Side-chain replacements in a minibinder against a Spirochaetota acylphosphatase

Target acylphosphatase: MTAVRVRVHGRVQGVGFRYSTRYKAQELGITGWVRNEFDGTVLVEAEGNEEAIKSFVSWLKTGPPPARVESVDVQKKAPTESWRRFSVR

Starting minibinder, 91 residues: MEEVEREVAEAKDFQELALTANRLLKEGFRRGNVKEVAKAILRALNEKGLSPETRRYVFGIIGLDAMSEVLGLGDEISPEEFERYVRELLA

Co-folded model of the target and the binder:
Amino acid sequence: MTAVRVRVHGRVQGVGFRYSTRYKAQELGITGWVRNEFDGTVLVEAEGNEEAIKSFVSWLKTGPPPARVESVDVQKKAPTESWRRFSVR
Amino acid sequence: MEEVEREVAEAKDFQELALTANRLLKEGFRRGNVKEVAKAILRALNEKGLSPETRRYVFGIIGLDAMSEVLGLGDEISPEEFERYVRELLA
Repeated sequence: MTAVRVRVHGRVQGVGFRYSTRYKAQELGITGWVRNEFDGTVLVEAEGNEEAIKSFVSWLKTGPPPARVESVDVQKKAPTESWRRFSVR
Repeated sequence: MEEVEREVAEAKDFQELALTANRLLKEGFRRGNVKEVAKAILRALNEKGLSPETRRYVFGIIGLDAMSEVLGLGDEISPEEFERYVRELLA
């Protein structure tokens, strides 16, 4: 079980990023959440097996087609094991 | 609705289209005329000759994002409810 906090920078709000992220997390069996931040970034917290998290972070570096991801900040964290699904906030 | 169609027609790429559609649909939800806005967007998309995949993204993903943001639904909408909503939006 691996957990990460990811901040996604770029032209990433208003382009379907949050719901595309939920779909991707569901495909990979990942729990957590995604939200838009006031500073224009998208923030994600995710827990899952190590390979799924690796794939998920790789996807976040690109996002859905209308997004323009400029960078991601990834922080590994201790699993909380408190989420049962992946939510959009 | 002329202004809605004009803004969509003026979008130069998929990113501009997504941002424009998101804003217009949110305004439609807030004002209570989202069906009229959606139909105007659809007319403009048809005139641009865009792919069925692009139309589905606009009304599925962007529309869901806009509705959720304005109505505060988060992930409470089931796939069945959302599919019904999209059908009504496009009727």

The site centered on the target's Q13–G16 loop and the helix after it, which carries R18 and Y19, with R11 and the P64–P66 proline loop alongside. The starting binder met it mainly through its second and fourth helices. All structures and outcomes here came from computation, not from an assay.

The first mutant combined D65H and E69Y. Binder D65 formed a salt bridge with target R18 and lay against target Y19, while E69 only grazed R18. My read on the pair was a large loss in predicted affinity. No reliable complex emerged, possibly because both acids near the arginine were gone.

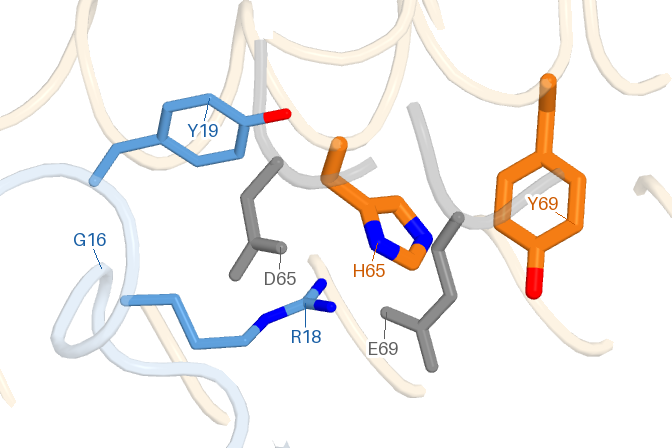
D65H and E69Y overlaid on the earlier pose near target R18 and Y19, with old side chains gray, new ones orange and target residues blue. In every panel, a dashed line is a polar contact in that particular model; the description keeps to bonds found in a majority of the models.

Next came L64N and G74E. Binder L64 rested on target Y19, and the backbone of G74 hydrogen-bonded to the same tyrosine. With these replacements, the binder was predicted to bind much worse. Its placement became uncertain. Asparagine may cover an aromatic ring poorly, and the loop may have needed glycine's flexibility.

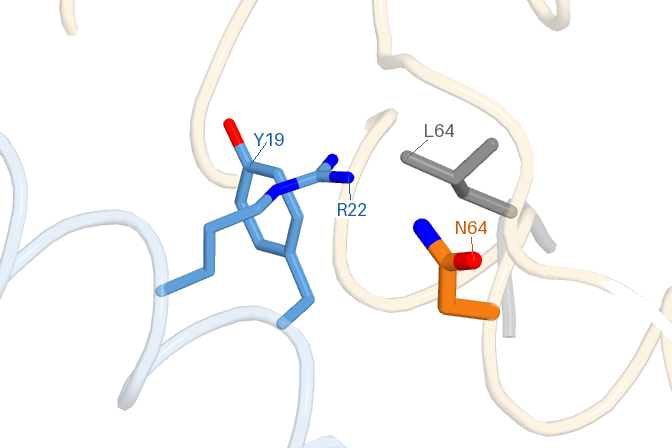
L64N beside target Y19 and R22.

Q15H was paired with F82E. Binder Q15 lay against target R11 and hydrogen-bonded to it and to the P66 backbone; F82 had no lasting contact. The computed result was a gain over the starting design, and both replacements were carried forward. H15 preserved the glutamine's interactions and also reached target R68, which gained a salt bridge from binder D13. E82 formed a salt bridge with target R22 and a hydrogen bond to Y23. Either patch could have helped.

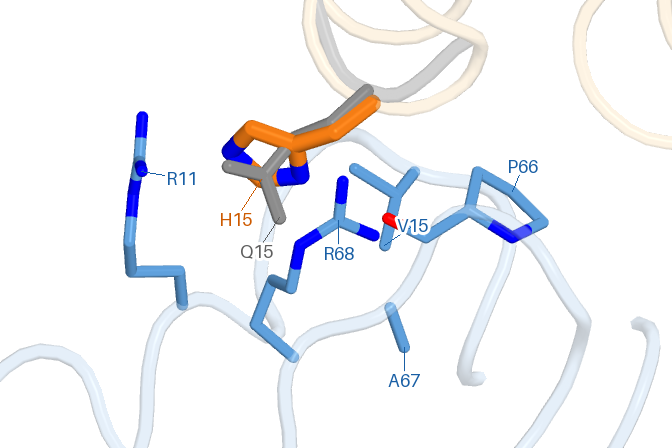
Q15H among target R11, P66 and R68.

H15T, L42R and S68M followed. Binder H15 touched target R11, P66 and R68, L42 lay outside the interface, and S68 met target Y19 through packing and a hydrogen bond. In the prediction, this mutant outperformed the best design so far and replaced it. T15 gave up R11 but hydrogen-bonded to R68 and the P66 backbone. M68 lay against Y19 without the hydrogen bond, R42 made no lasting contact, and E82 lost its bond to target Y23. Methionine may have covered the ring better, but no replacement was tested alone.

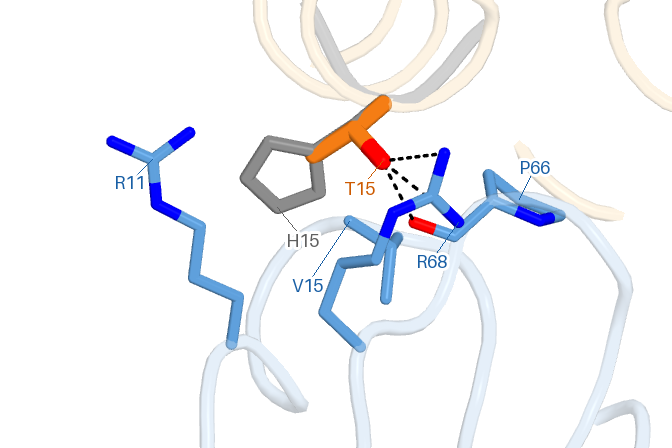
H15T near target R11, P66 and R68.

The next mutant carried F14L and L19T. Binder F14 sat on target P65 and P66, and L19 on target G14 and V15. The predicted verdict was unfavorable. L14 still met both prolines, but T19 only brushed the target's Q13–V15 stretch. A short, polar side chain probably left that loop less well covered.

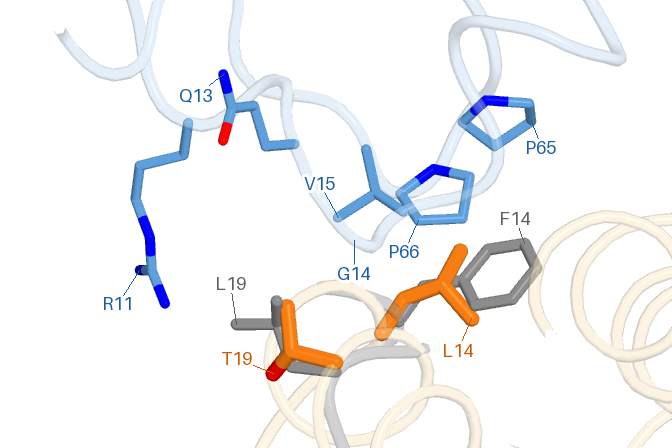
L19T and F14L beside target G14, V15, P65 and P66.

A18Y, L64A and D65E were made together. Binder A18 fitted against target V15 and P66, L64 and D65 flanked target Y19, and D65 paired with target R18. I read this as a steep drop in predicted affinity. No dependable pose was found. Tyrosine could have crowded the alanine's niche, while the other replacements removed nonpolar surface and lengthened the acid.

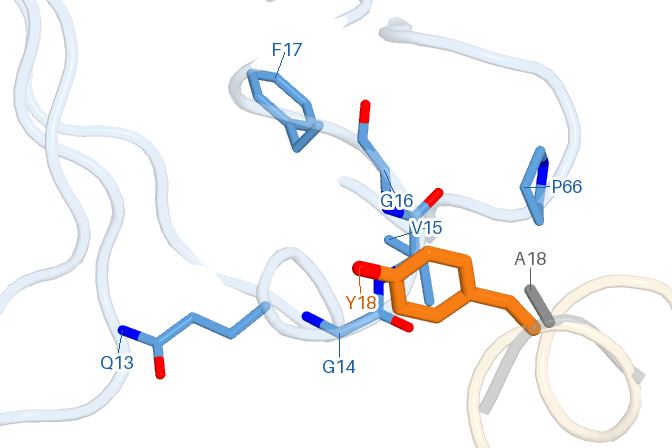
A18Y overlaid on the earlier pose near target V15 and P66.

Then came I62L and E83M. Binder I62 touched target V15, and E83 had no persistent partner. Once these were made, the binder was expected to bind better, and it became the best design so far. L62 kept the valine contact and M83 settled against target Y23. New nonpolar contact with that ring was a plausible cause, though leucine may also have fitted better.

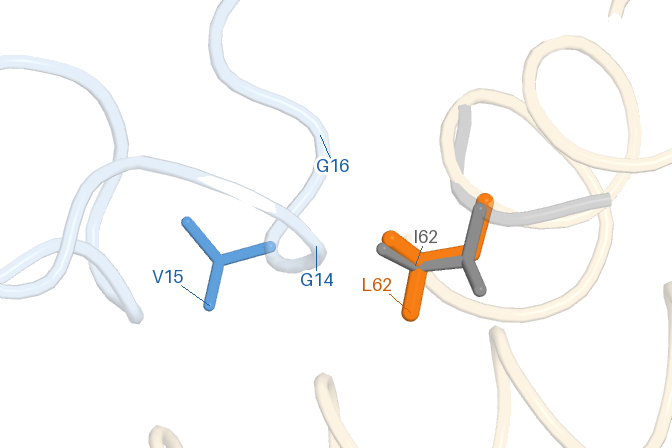
I62L beside target G14, V15 and G16.

Another mutant joined T15D, P79D and E82F. Binder T15 hydrogen-bonded to target R68 and the P66 backbone. P79 rested on target R22 and Q26 with its backbone bonded to Y23, and E82 paired with R22. The modelled result was a large loss relative to the best design so far. The complex could not be placed with confidence. Losing both proline packing and the acid at R22 may have loosened the fifth helix from the target.

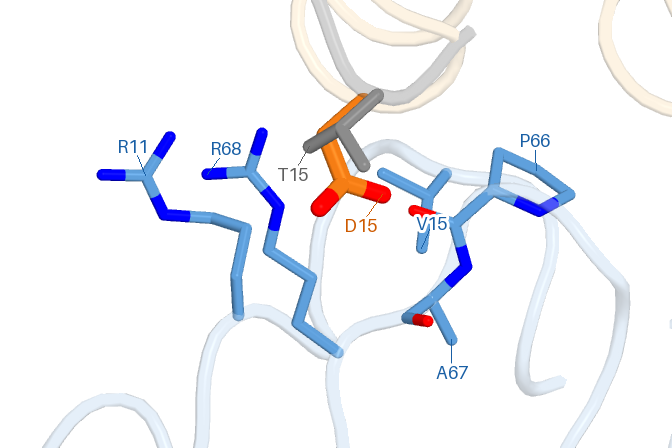
T15D overlaid on the earlier pose near target R11, P66 and R68.

D13S, F14V and L64F altered the binder's salt bridge to target R68, its cover over P65 and P66, and its contact with Y19, respectively. This mutant performed far worse than the best design so far in the prediction. Without a trustworthy pose, the lost charge, the shorter reach of valine and the bulk of phenylalanine all remained possible causes.

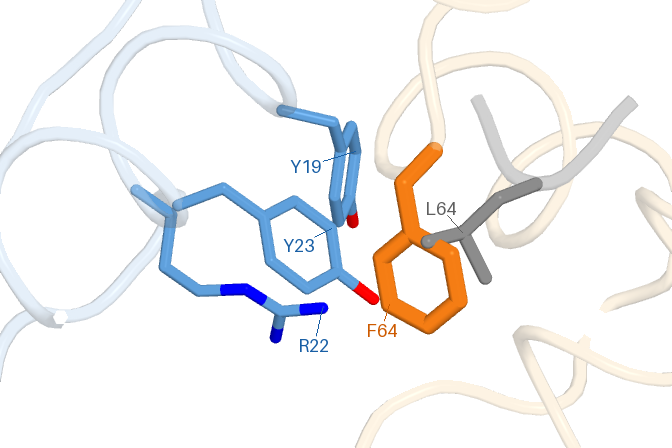
L64F overlaid on the earlier pose near target Y19, R22 and Y23.

A18R, L19I and L62V changed binder residues that all touched target V15. A18 also met target P66, and L19 met R11 and G14. The computed verdict was strongly unfavorable, and no clear binding arrangement remained. Arginine probably fitted badly in a tight nonpolar space, and the β-branched replacements may have reached V15 less well than leucine.

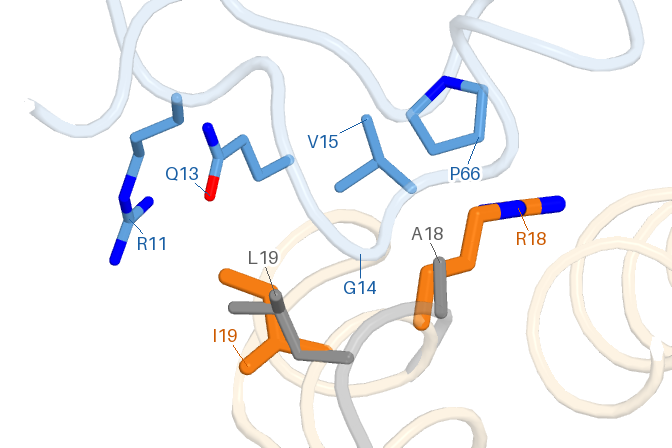
A18R and L19I near target R11, G14, V15 and P66.

F14M and L64K came next, replacing the binder's ring on target P65 and P66 and its leucine on target Y19. My reading was a large fall in predicted affinity. The binder shifted, and neither new residue held a lasting contact. Binder I61 also left target Y23, while P79 and E82 left R22. Lysine may have been unwelcome near the target's arginines, though methionine's share was unknown.

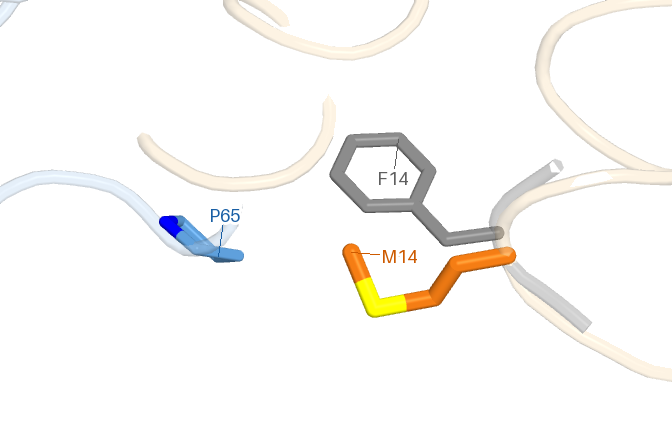
F14M near target P65, with the old binder overlaid on the new pose.

A18V, I61S and D75R were combined. Binder A18 met target V15 and P66, I61 lay across G16, Y19 and Y23, and D75 just reached R85. So changed, the binder was predicted to bind far worse. V18 kept the alanine's partners, but S61 only skimmed the target and R75 found no steady partner. Binder T15 lost its bond to P66, and L19 came off G14 and V15. Serine likely left a gap, and valine may have pushed the second helix outward.

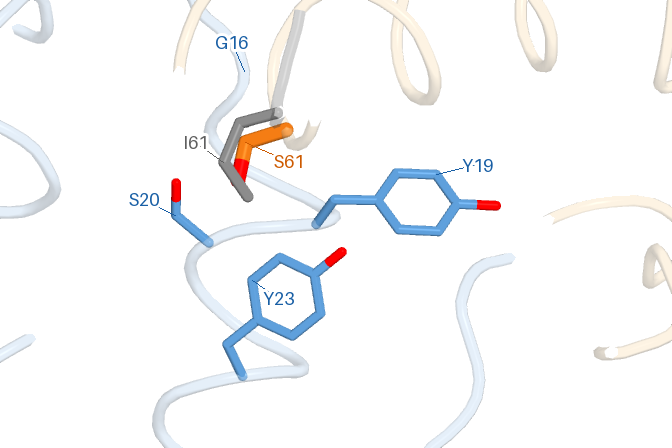
I61S facing target G16, Y19, S20 and Y23.

The following mutant had D13E and F14W. Binder D13 paired with target R68, and F14 covered P65 and P66. The predicted result was parity with the best design so far, which was retained. E13 only grazed target R11 and R68, W14 stayed on both prolines, and binder T15 picked up R11. The salt bridge seemed dispensable, unless the other changes offset its loss.

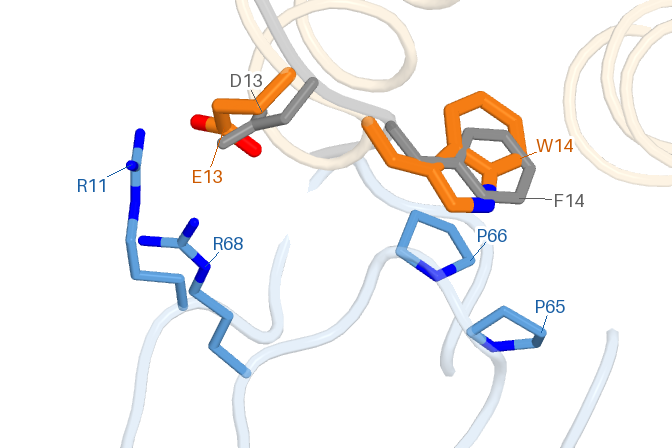
F14W and D13E beside target R11, P65, P66 and R68.

Y57I was tried with D65Y. Binder Y57 hydrogen-bonded to target S20 and the V15 backbone while resting on P64 and P66; D65 engaged target R18 and Y19. The modelled performance fell far below that of the best design so far, with no credible pose. Isoleucine could not supply the tyrosine's hydrogen bonds, nor tyrosine the aspartate's charge, so either might have been responsible.

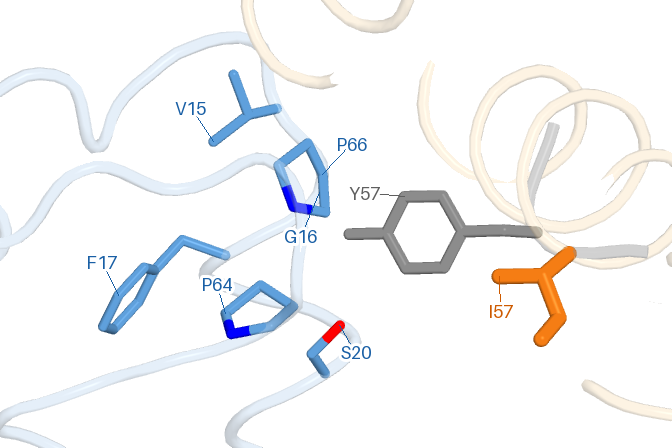
Y57I overlaid on the earlier pose near target V15, S20, P64 and P66.

L62E and E80R replaced a binder leucine on target V15 and a glutamate at the fringe of target Y23. The predicted verdict was heavily unfavorable. The binding arrangement was unresolved, but burying a carboxylate against valine seemed the likelier cost, since E80 had contributed little contact.

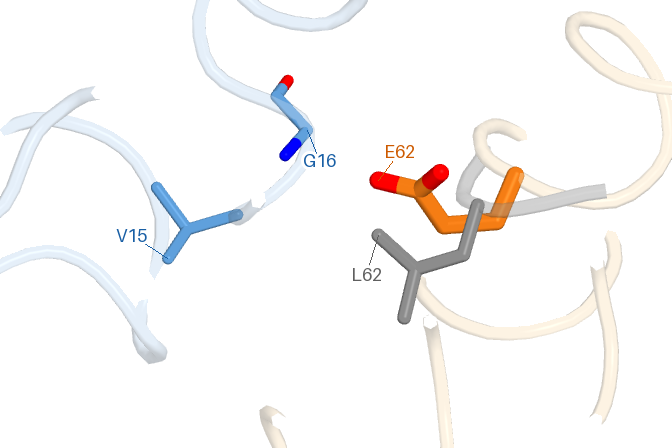
L62E beside target V15 and G16.

F14L returned, now with T15H and G74D. Binder F14 lay on the target's prolines, T15 bonded to P66 and R68, and G74 no longer had a steady contact. I read no real difference in predicted affinity, and the mutant was not kept. L14 held both prolines, H15 hydrogen-bonded to target R11 and the P66 backbone, and D74 stayed free. Leucine's apparent tolerance here pointed toward L19T as the cause of the earlier F14L and L19T loss.

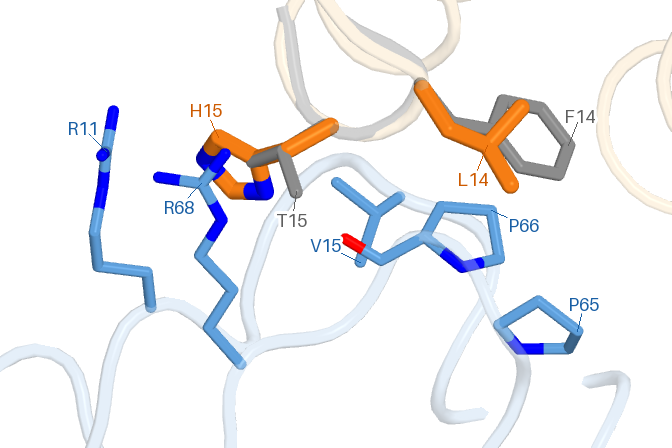
T15H and F14L near target R11, P65, P66 and R68.

D13L and D65Y removed the binder acids paired with target R68 and R18, respectively. With both made, the binder was expected to bind much worse, and its pose was indeterminate. Because the R68 bridge had faded without a net penalty in the D13E mutant, D65Y was the stronger suspect.

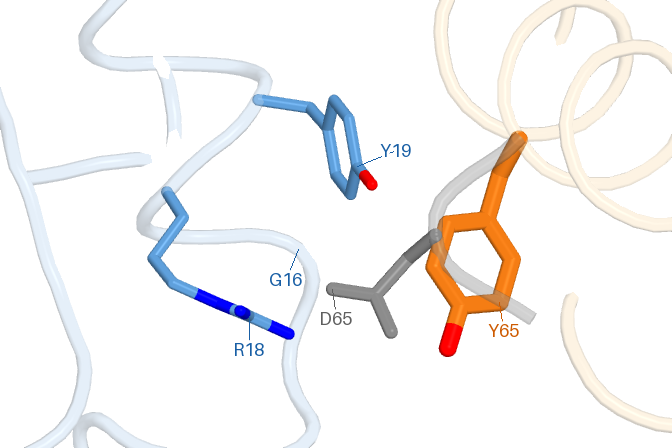
D65Y overlaid on the earlier pose near target G16, R18 and Y19.

E69D and E82D each shortened a binder acid. E69 by now formed a salt bridge with target R18, and E82 had one with R22. The computed result was a loss relative to the best design so far. D82 maintained its bridge, whereas D69 scarcely reached R18, suggesting that position 69 needed glutamate's length.

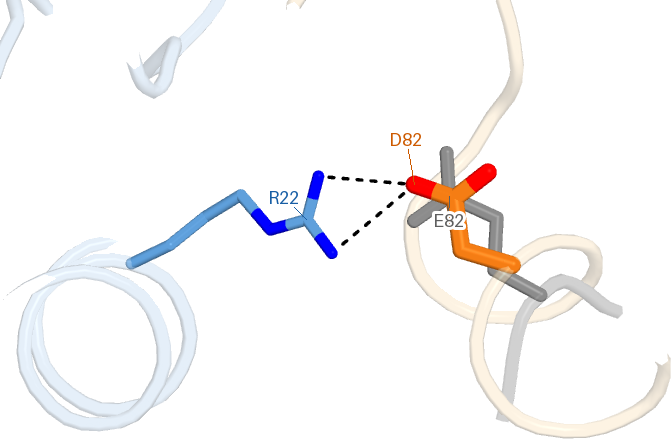
E82D beside target R22.

The best design overall was the one reached with I62L and E83M. It differed from the start by Q15T, L42R, I62L, S68M, F82E and E83M, and was predicted to bind far better, with a confidently modelled interface.

Its sequence: MEEVEREVAEAKDFTELALTANRLLKEGFRRGNVKEVAKAIRRALNEKGLSPETRRYVFGILGLDAMMEVLGLGDEISPEEEMRYVRELLA

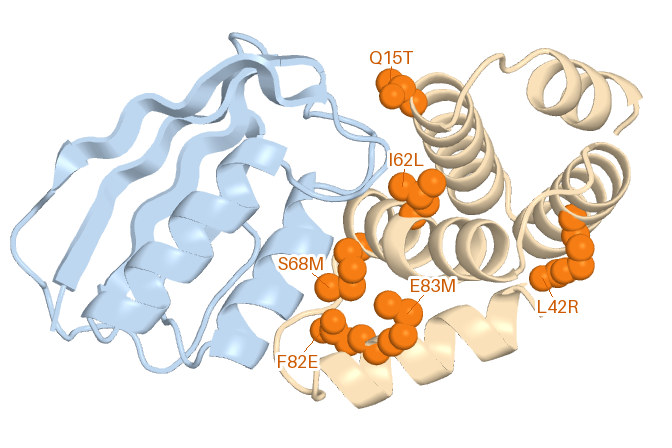
The final complex, with the target pale blue, the binder pale orange and side chains that differ from the start as orange spheres.

The predictions favored close nonpolar cover of the target's G14–G16 loop, with a small alanine at binder position 18 and leucines at 19 and 62. Over the target's prolines, binder position 14 accepted phenylalanine, leucine or tryptophan, and Y57 added hydrogen bonds to target V15 and S20. Threonine or histidine at binder position 15 could bond to the target's P66 backbone. Target Y19 and Y23 were best served by nonpolar neighbors: binder I61, L64, M68 and M83, with P79 alongside.

Around that core, the predictions favored acids facing the target's arginines, notably binder D65 and the longer E69 at R18, and E82 at R22. They argued against extra bulk at binder position 18, against polar or charged side chains at 19, 61, 62 and 64, and against replacing Y57 or D65. Every mutant carried several replacements, so these preferences remain inferences about individual positions.